Target, an aldose 1-epimerase from Sulfolobaceae: MQVRISSGELEAIIDQRGAYLTSFKMKGKNVITEGQERQTRGGMAILLPFANRVKGGRYEWKGRVYNLPLNREGNAIHGLVMDKTFQILFRDDREVRLGTELRDQGYPSRLNVEVNYSLRSELRCTISVKNEGDEAPLVVGTHPYFIVKGDWRISPSKGKRCVMREKIPTGEMIDFNITQGDYDDCFYLPGDVILSSNYSRVKISKPGMDFVQLYTGIPGAVAVEPMSGAPNAFNNGIGLITLASGERREFEIEIQVSLVEEG

Starting nanobody (VHH): QVQLQESGGGSVQAGGSLRLSCVASGSLQSFIIMDWYRQAPGKQRELVAGISYTGITIYGDFVKGRFTISRDNAKNTVYLQMDSLKPEDTAVYYCAASGDDTDDGEPDYWGHGTQVTVSS

The two are predicted to dock like this:
């Protein structure tokens, strides 16, 4: 089931499946691409308890080996919540809060997950994770596909790129200046990020999510994916959160948009 | 933009062999998964074989070991070796590519197709 919220010139649609943002519009124009059946090809998917790949779908935690569902690459990717139906816990004209329990044989604990979308002059997405079991690893991310026209730019453009082998970080990071081009790369970019093009200027505030995946494989869009840790963090520990028993942790992403008027 | 170009189709007698090739151009991140599909007249398009950039393969049930998919990442090319061909294999064969790193939804990009005709 889909839920519509609106405020002023902003409108969003959220699907209970995955708490998936399928539409975000300003003045009737799409800010992100529309959601797809495959949540990683459009809209903004919610990614937990890991974002991006876990190599071989396998990790060790507290002396035990855990196995995760594999994709066709032979890796696990983008968490365990995209196929879950979240329940609507609260809704009004401007806000919706969705919740689910995450329990999986491939994960060492049980999590209570809540996702809140609210609109004012911006879109705000808050992800709240409460650990209701044993201490557990966590990475949280989102996967928004922002529409661009012409060349696009990221600001700040200077950050550190994770050196990758077969889409898995080696552990090395190198200084890198992000320019127009083709990417499927993870960057350490603390602080706010601004994506701009002839279509819009999008400011992404993402406290606690210092890693950003950039993905350019969909024509007319750039995915700018805030993540609390790097790809394969369940194995390499980079940015990994150890979520204590009973601990609640919150993550917030704020998306502010200015559309470029067509002359 | 991603472009996919098939080649190697044609006519062959039953029991014969053909090797299809598909050359991809464009962004390399769009080629995580490369597949072959086929569509016979009046039938739905169906998966023949697929291969990931790490070399993991899948095959449609009707293949029964007769076809082999492979890829050359340096040349951005995927191949379908088709042996022991039957008249039922007559179809247009399509190359397809996905940059998706998750499950098996629809491919992102499609080639124009190449005709394979197997006569009895």
């Amino acid at each position: 089931m889909q839920v519509r919220i609106s405020s002023g010139e902003l409108e969003a649609i959220i699907d209970q499946r995955g708490a998936y943002l399928t539409s975000f519009k300003m003045k009737g124009k799409n800010v992100i691409t529309e959601g797809q059946e495959r949540q990683t090809r459009g809209g903004m998917a919610i990614l937990l308890p890991f974002a991006n790949r876990v190599k071989g779908g396998r990790y060790e935690w507290k002396g035990r080996v855990y196995n995760l569902p594999l994709n066709r690459e032979g890796n696990a990717i983008h968490g365990l919540v995209m196929d879950k139906t979240f329940q609507i816990l609260f809704r009004d004209d401007r806000e919706v809060r969705l919740g689910t329990e995450l329990r999986d044989q491939g994960y060492p604990s049980r999590l209570n997950v809540e996702v809140n979308y609210s609109l004012r002059s911006e879109l705000r997405c808050t992800i709240s994770v409460k650990n209701e079991g044993d201490e557990a690893p966590l990475v949280v991310g989102t996967h928004p596909y922002f529409i661009v026209k012409g060349d696009w730019r990221i600001s700040p453009s200077k950050g550190k790129r994770c050196v990758m082998r077969e889409k898995i970080p080696t552990g090395e990071m190198i200084d890198f200046n992000i320019t127009q081009g083709d990417y499927d790369d993870c960057f350490y970019l603390p602080g706010d990020v601004i994506l701009s093009s002839n279509y819009s200027r999008v400011k992404i505030s993402k406290p606690g999510m210092d890693f950003v995946q950039l993905y350019t494989g969909i024509p007319g869009a750039v995915a700018v994916e805030p993540m609390s840790g790097a790809p394969n963090a369940f194995n390499n520990g980079i940015g990994l959160i150890t979520l204590a028993s009973g601990e609640r942790r919150e993550f917030e992403i704020e998306i502010q948009v200015s559309l470029v008027e067509e002359g | 933009q991603v472009q996919l170009q098939e080649s190697g189709g044609g006519s062959v007698q039953a029991g014969g062999s053909l090797r299809l090739s598909c050359v991809a151009s464009g962004s390399l991140q769009s080629f995580i998964i490369m597949d072959w599909y086929r569509q016979a007249p009046g039938k739905q398009r169906e998966l023949v074989a697929g291969i990931s950039y790490t070399g993991i393969t899948i095959y449609g049930d009707f293949v029964k070991g007769r076809f082999t998919i492979s890829r050359d990442n340096a040349k951005n090319t995927v191949y379908l070796q088709m042996d022991s061909l039957k008249p039922e294999d007559t179809a247009v064969y399509y190359c397809a590519a996905s940059g998706d790193d998750t499950d098996d939804g629809e491919p992102d990009y499609w080639g124009h197709g190449t005709q394979v005709t197997v006569s009895s």

The site lies mainly on target loops carrying R38, T40, R41, L70 to E73, E166, K167 and G217 to P219, together with the strand residues D184 and Y215. Numbering is sequential along each chain, not by an antibody scheme. All structures and binding outcomes here are computer predictions, not measurements. Each mutant alters the nanobody and is compared with the baseline, the best design so far.

## Mutant 1: G50N/S52L

In CDR2, G50 grazes target R72, while S52 hydrogen-bonds to the R72 backbone and rests against E73. Predicted affinity falls, and no reliable pose emerges. Larger side chains may not fit so close to this target loop.

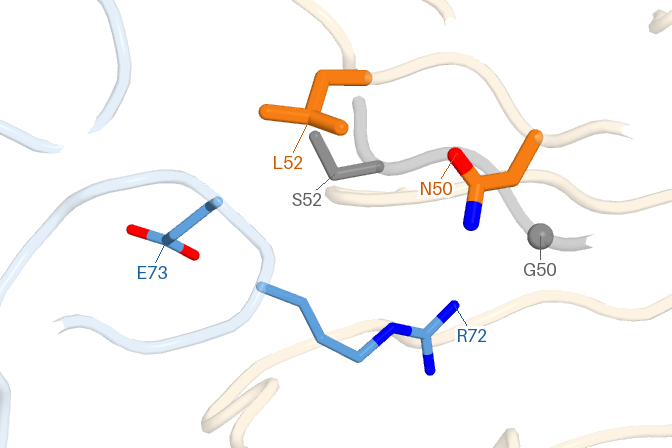
G50N/S52L beside target R72 and E73, with old side chains gray, new ones orange and target residues blue. These views use one predicted model apiece and draw its polar contacts as dashes; a bond that most other predictions lack is treated as absent in the text.

## Mutant 2: S52Y/I58W/D101L

S52 and I58 both contact target R72. In CDR3, D101 forms a salt bridge with target R53 and a backbone hydrogen bond to N71, but lies near the like-charged E73. The combination is computed to be unfavorable. Its pose is uncertain, though two aromatic rings could crowd R72.

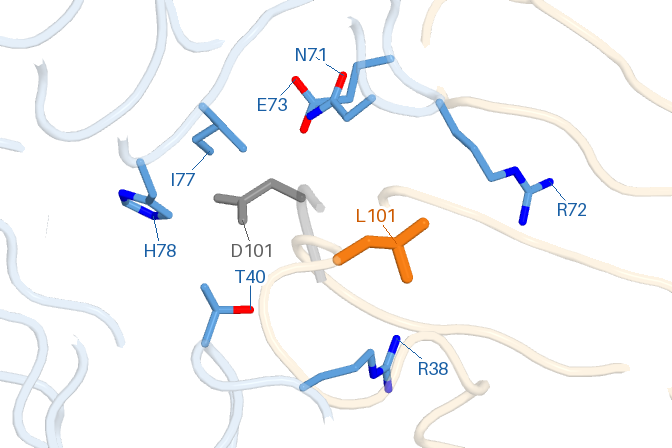
D101L overlaid on the baseline pose, near target N71, R72, E73 and I77.

## Mutant 3: D101S/D103N

D101 sits between target R53 and E73, and D103 has no lasting contact. Predicted affinity rises, and this mutant becomes the baseline. S101 hydrogen-bonds to target N71 and E73 and pairs backbone to backbone with R72, which N103 only brushes. Relieving the repulsion from E73 plausibly outweighs the lost salt bridge, although neither mutation is tried alone.

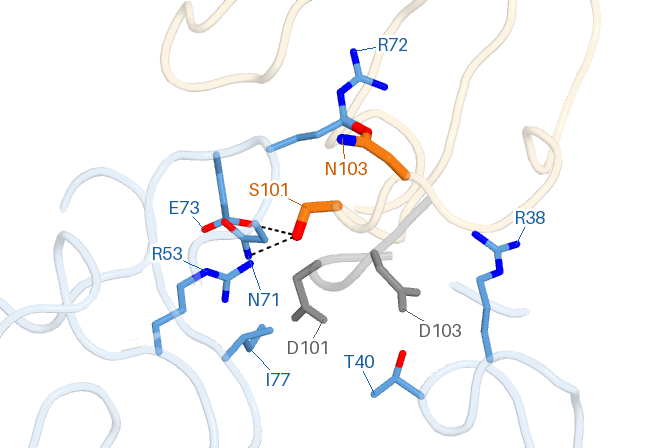
D101S/D103N with target R53, N71, R72 and E73.

## Mutant 4: S52Y/S98D

S52 lies against target R72 and E73, and S98 in CDR3 skims R38. This mutant is expected to be a much weaker binder and has no dependable pose. A third loss involving a larger residue at 52 suggests that space there is limited.

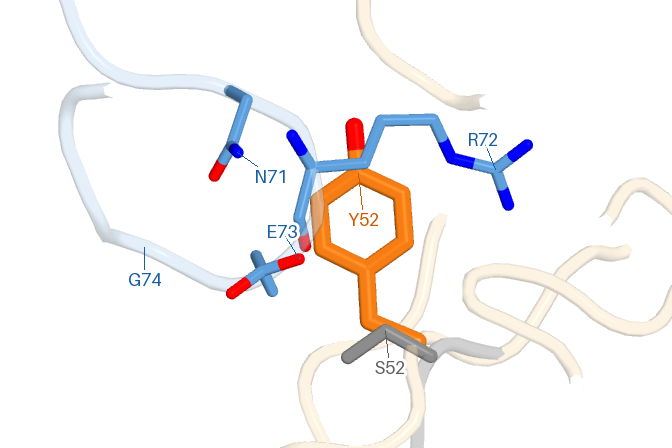
S52Y overlaid on the baseline pose, near target N71 to G74.

## Mutant 5: I33D/D100G/S101R

I33 in CDR1 leans on target R72, D100 forms a salt bridge with R38, and S101 bonds to the N71–E73 loop. Predicted affinity falls sharply, and the binder cannot be placed with confidence. Glycine gives up the salt bridge, and arginine may be too long to replace the serine.

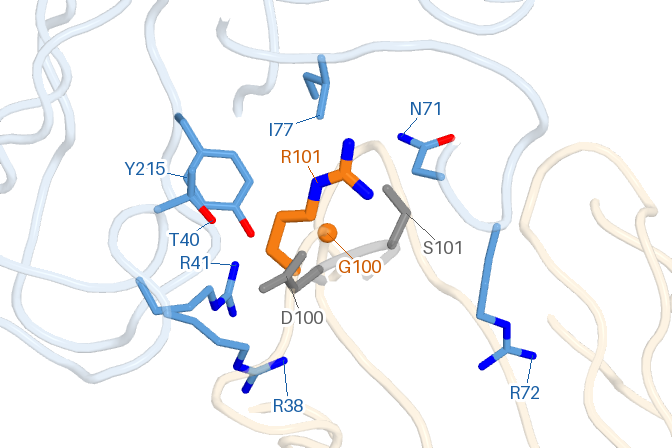
D100G/S101R overlaid on the baseline pose, near target R38, R41, N71 and R72.

## Mutant 6: Y53F/S101R/Y109F

Y53 contacts target E73, E166 and K167, hydrogen-bonding to the first two. S101 also bonds to E73, while Y109 just reaches G217 and P219. The set is computed to be strongly unfavorable, with no trustworthy pose. S101R, shared with mutant 5, is a suspect because it brings bulk and positive charge to an arginine-rich surface.

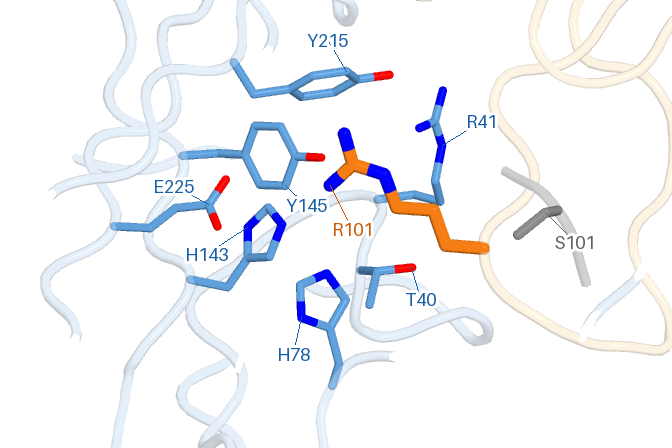
S101R overlaid on the baseline pose, near target R41, H78, Y215 and E225.

## Mutant 7: T54N/T102D

T54 in CDR2 hydrogen-bonds to the backbone of target E73, and T102 lightly touches R38 and R72. Predicted affinity rises substantially, and both mutations enter the baseline. N54 keeps the bond and adds packing against target E73 and E166. D102 remains peripheral, though its charge may suit the nearby arginines. Nanobody L28 and Q29 gain hydrogen bonds to target D182, K167 and Y215, while S52 and S101 each lose one, so the benefit may be distributed.

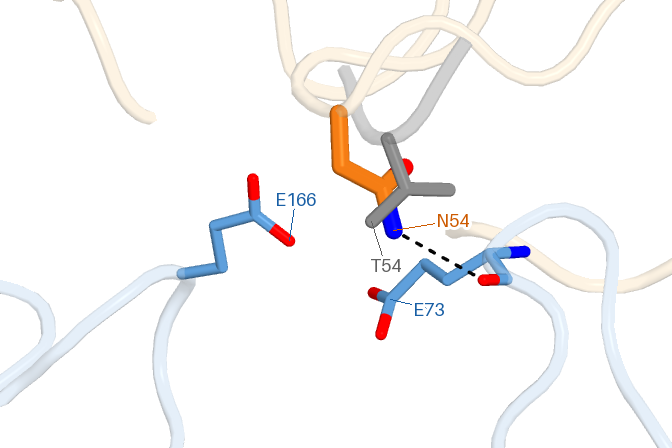
T54N with target E73 and E166.

## Mutant 8: D100Y/N103Y/G105D

D100 pairs with target R38 and hydrogen-bonds to T40. N103 now bonds to the target backbone at L70 and R72, and G105 grazes R38. A much weaker binder is expected. Y100 packs against target T40, R41, Y215 and I218 and bonds to Y145, Y103 lies along P69 to N71 and I77, and D105 hardly reaches R72. The added packing apparently cannot repay the lost salt bridge and the loss of CDR1 bonds to target D182 and K167.

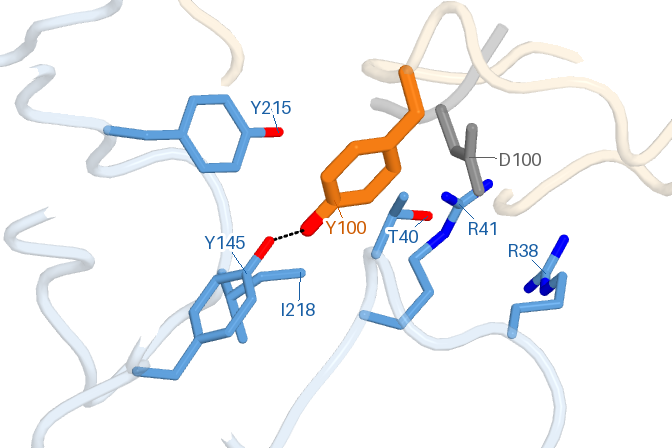
D100Y with target R38, T40, R41, Y145, Y215 and I218.

## Mutant 9: D100Y/N103Y/E106Y

D100 and the backbone of E106 both engage target R38, while N103 holds the L70–R72 backbone. Predicted affinity falls steeply. Y100 rests on target T40 and R41, Y106 covers R38 and bonds to R41 through its backbone, and Y103 makes only glancing contact. Removing two acids beside these arginines is a likely cost.

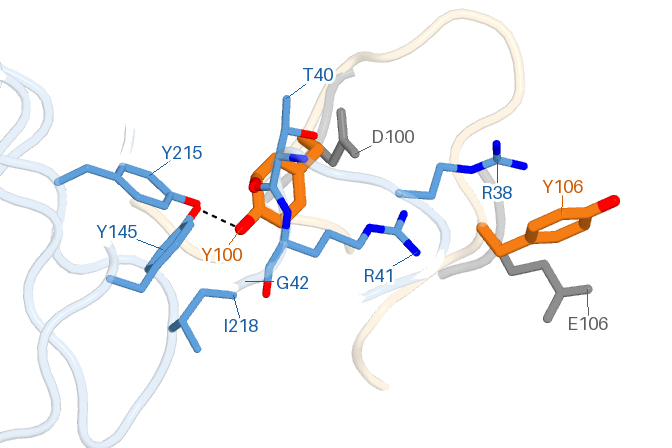
D100Y/E106Y with target R38, T40 and R41.

## Mutant 10: I58L/D100E/E106D

I58 packs against target R72, D100 engages R38 and T40, and E106 bonds to R38 through its backbone. These conservative mutations are computed to be highly unfavorable. D106 keeps its bond, but L58 nearly loses R72, and E100 leaves R38 and approaches the like-charged target E225. Although nanobody D102 picks up an R38 salt bridge, side-chain length and shape seem to matter as well as charge.

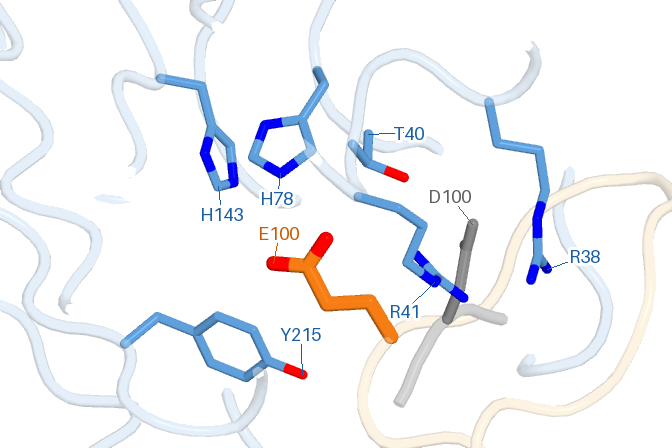
D100E with target R38, T40, R41 and Y215.

## Mutant 11: Y53L/I58S/D108E

Y53 spans target E73, E166 and K167, I58 touches R72, and D108 in CDR3 forms salt bridges with both R38 and R41. Predicted affinity falls markedly. No pose is reliable, but two packing residues shrink, and the longer acid may be misaligned with the arginines.

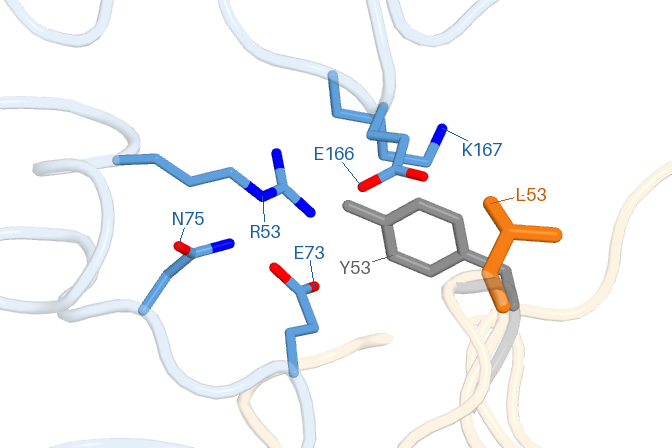
Y53L overlaid on the baseline pose, near target E73, E166 and K167.

## Mutant 12: I58F/N103D

I58 lies against target R72, and N103 hydrogen-bonds to the L70 and R72 backbone. The result is expected to be a far weaker binder. F58 makes no steady contact, and D103 only skims the loop. Unlike asparagine, aspartate has no side-chain donor for backbone carbonyls, which could explain the missing bonds.

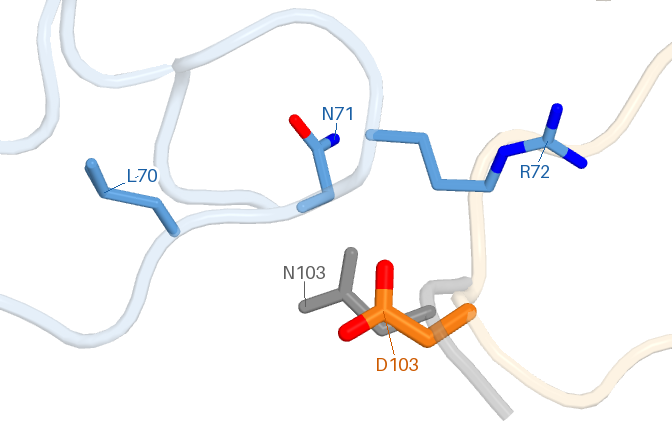
N103D with target L70, N71 and R72.

## Mutant 13: D35K/I56R/E106Q

D35 in CDR1 forms a salt bridge with target R72, I56 in CDR2 packs against E73, and the E106 backbone bonds to R38. The trio is computed to be very unfavorable and yields no convincing pose. All three make the nanobody more positive, and K35 would probably repel R72.

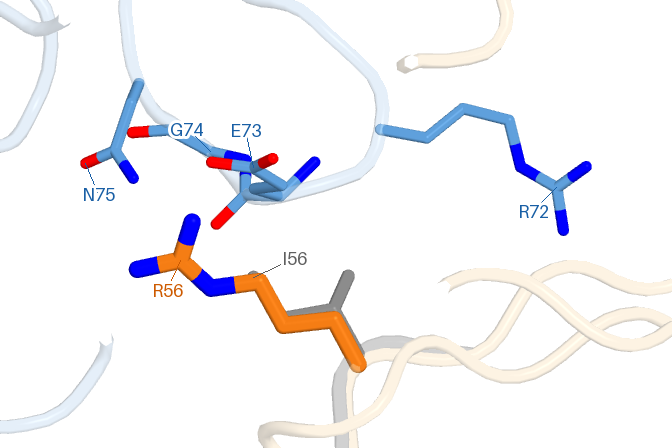
I56R overlaid on the baseline pose, near target R72 to N75.

## Mutant 14: L28N/G50P/I58P

The L28 backbone in CDR1 bonds to target D182, while G50 and I58 border R72. Predicted affinity falls greatly, and the pose is unresolved. Prolines restrict the backbone and remove its amide hydrogens, so they may distort the strands supporting CDR2.

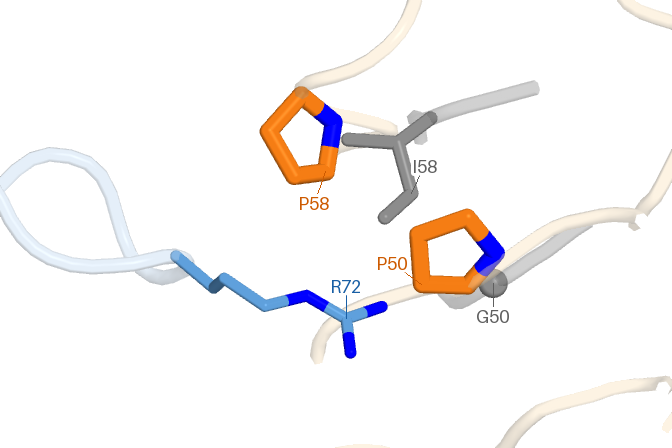
G50P/I58P overlaid on the baseline pose, near target R72.

## Mutant 15: I32Y/Y53F/G99I

I32 in CDR1 only brushes target E73 and K167. Y53 packs against both and hydrogen-bonds to the E166 backbone, and G99 in CDR3 makes backbone bonds to target R41 and Y215. The combination is computed to be favorable and becomes the baseline.

Y32 packs against target K167 and D184 and hydrogen-bonds to D184. I99 keeps the Y215 bond and adds packing against R41 and I218. F53 retains its packing, so the hydroxyl appears dispensable here. Nanobody D100 gains a salt bridge with target R41 and D102 a bond to T40, while L28 and Q29 lose contacts. Filling spare room at 32 and 99 is a plausible source of the gain.

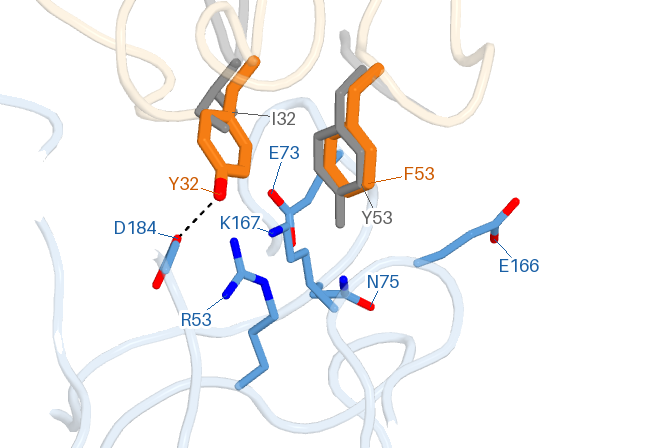
I32Y/Y53F with target E73, E166, K167 and D184.

## Mutant 16: D100Y/E106Y

D100 engages target T40 and R41, and E106 bonds to R38 through its backbone. Predicted affinity falls considerably. The pose shifts, with Y100 against target R41 and Y106 against R38, L70, N71 and I77. Nanobody D104 gains an R38 salt bridge, but I99 loses its R41 packing and S101 its backbone pairing with R72. The rings seem to displace CDR3 while removing useful charge.

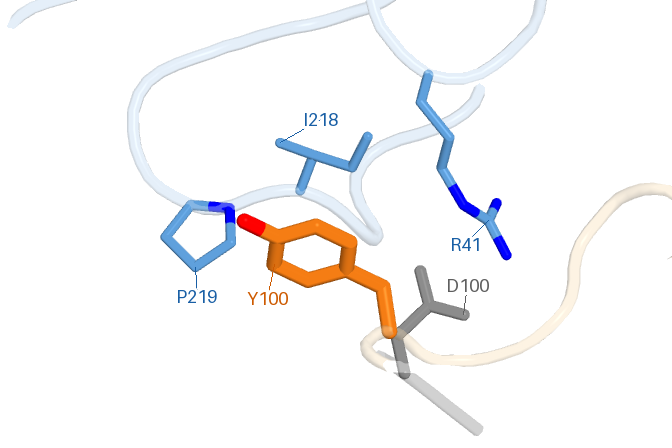
D100Y near target R41, I218 and P219, with the baseline binder overlaid on the new pose.

## Overall design and site preferences

The best design is mutant 15, which carries I32Y/Y53F/T54N/G99I/D101S/T102D/D103N. It has a confidently modelled interface and is expected to be a much stronger binder than the starting nanobody.

Its sequence: QVQLQESGGGSVQAGGSLRLSCVASGSLQSFYIMDWYRQAPGKQRELVAGISFNGITIYGDFVKGRFTISRDNAKNTVYLQMDSLKPEDTAVYYCAASIDSDNDGEPDYWGHGTQVTVSS

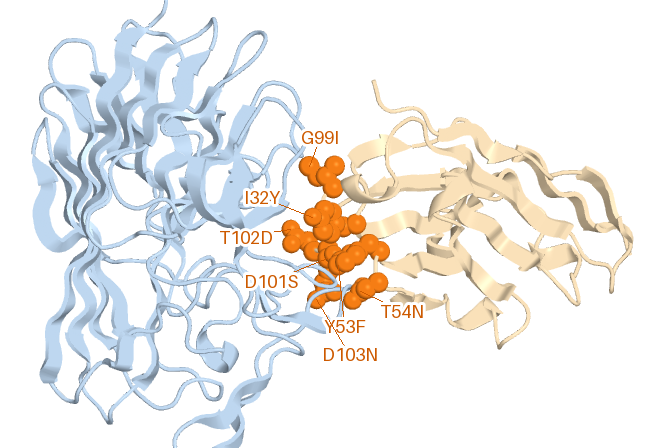
The final complex, with the target pale blue, the nanobody pale orange and the mutated side chains as orange spheres.

The predictions favor aspartates facing the target's arginines: nanobody D35 at R72, D100 at R41, and D108 at both R38 and R41. Along the target's L70–E73 loop, they favor compact, neutral hydrogen-bonding residues (N54, S101 and N103), a small S52, and isoleucines at 33, 56 and 58 for packing. Bulk is favored selectively, with Y32 at target K167 and D184, an aromatic ring at 53 over E166 and K167, and I99 against R41 and I218.

Predicted affinity falls in every mutant that enlarges 50 or 52, replaces I58 or D100, puts tyrosine at 103 or 106, or introduces lysine, arginine or proline. These are the changes to avoid, although every mutant combines mutations, so individual contributions remain inferences.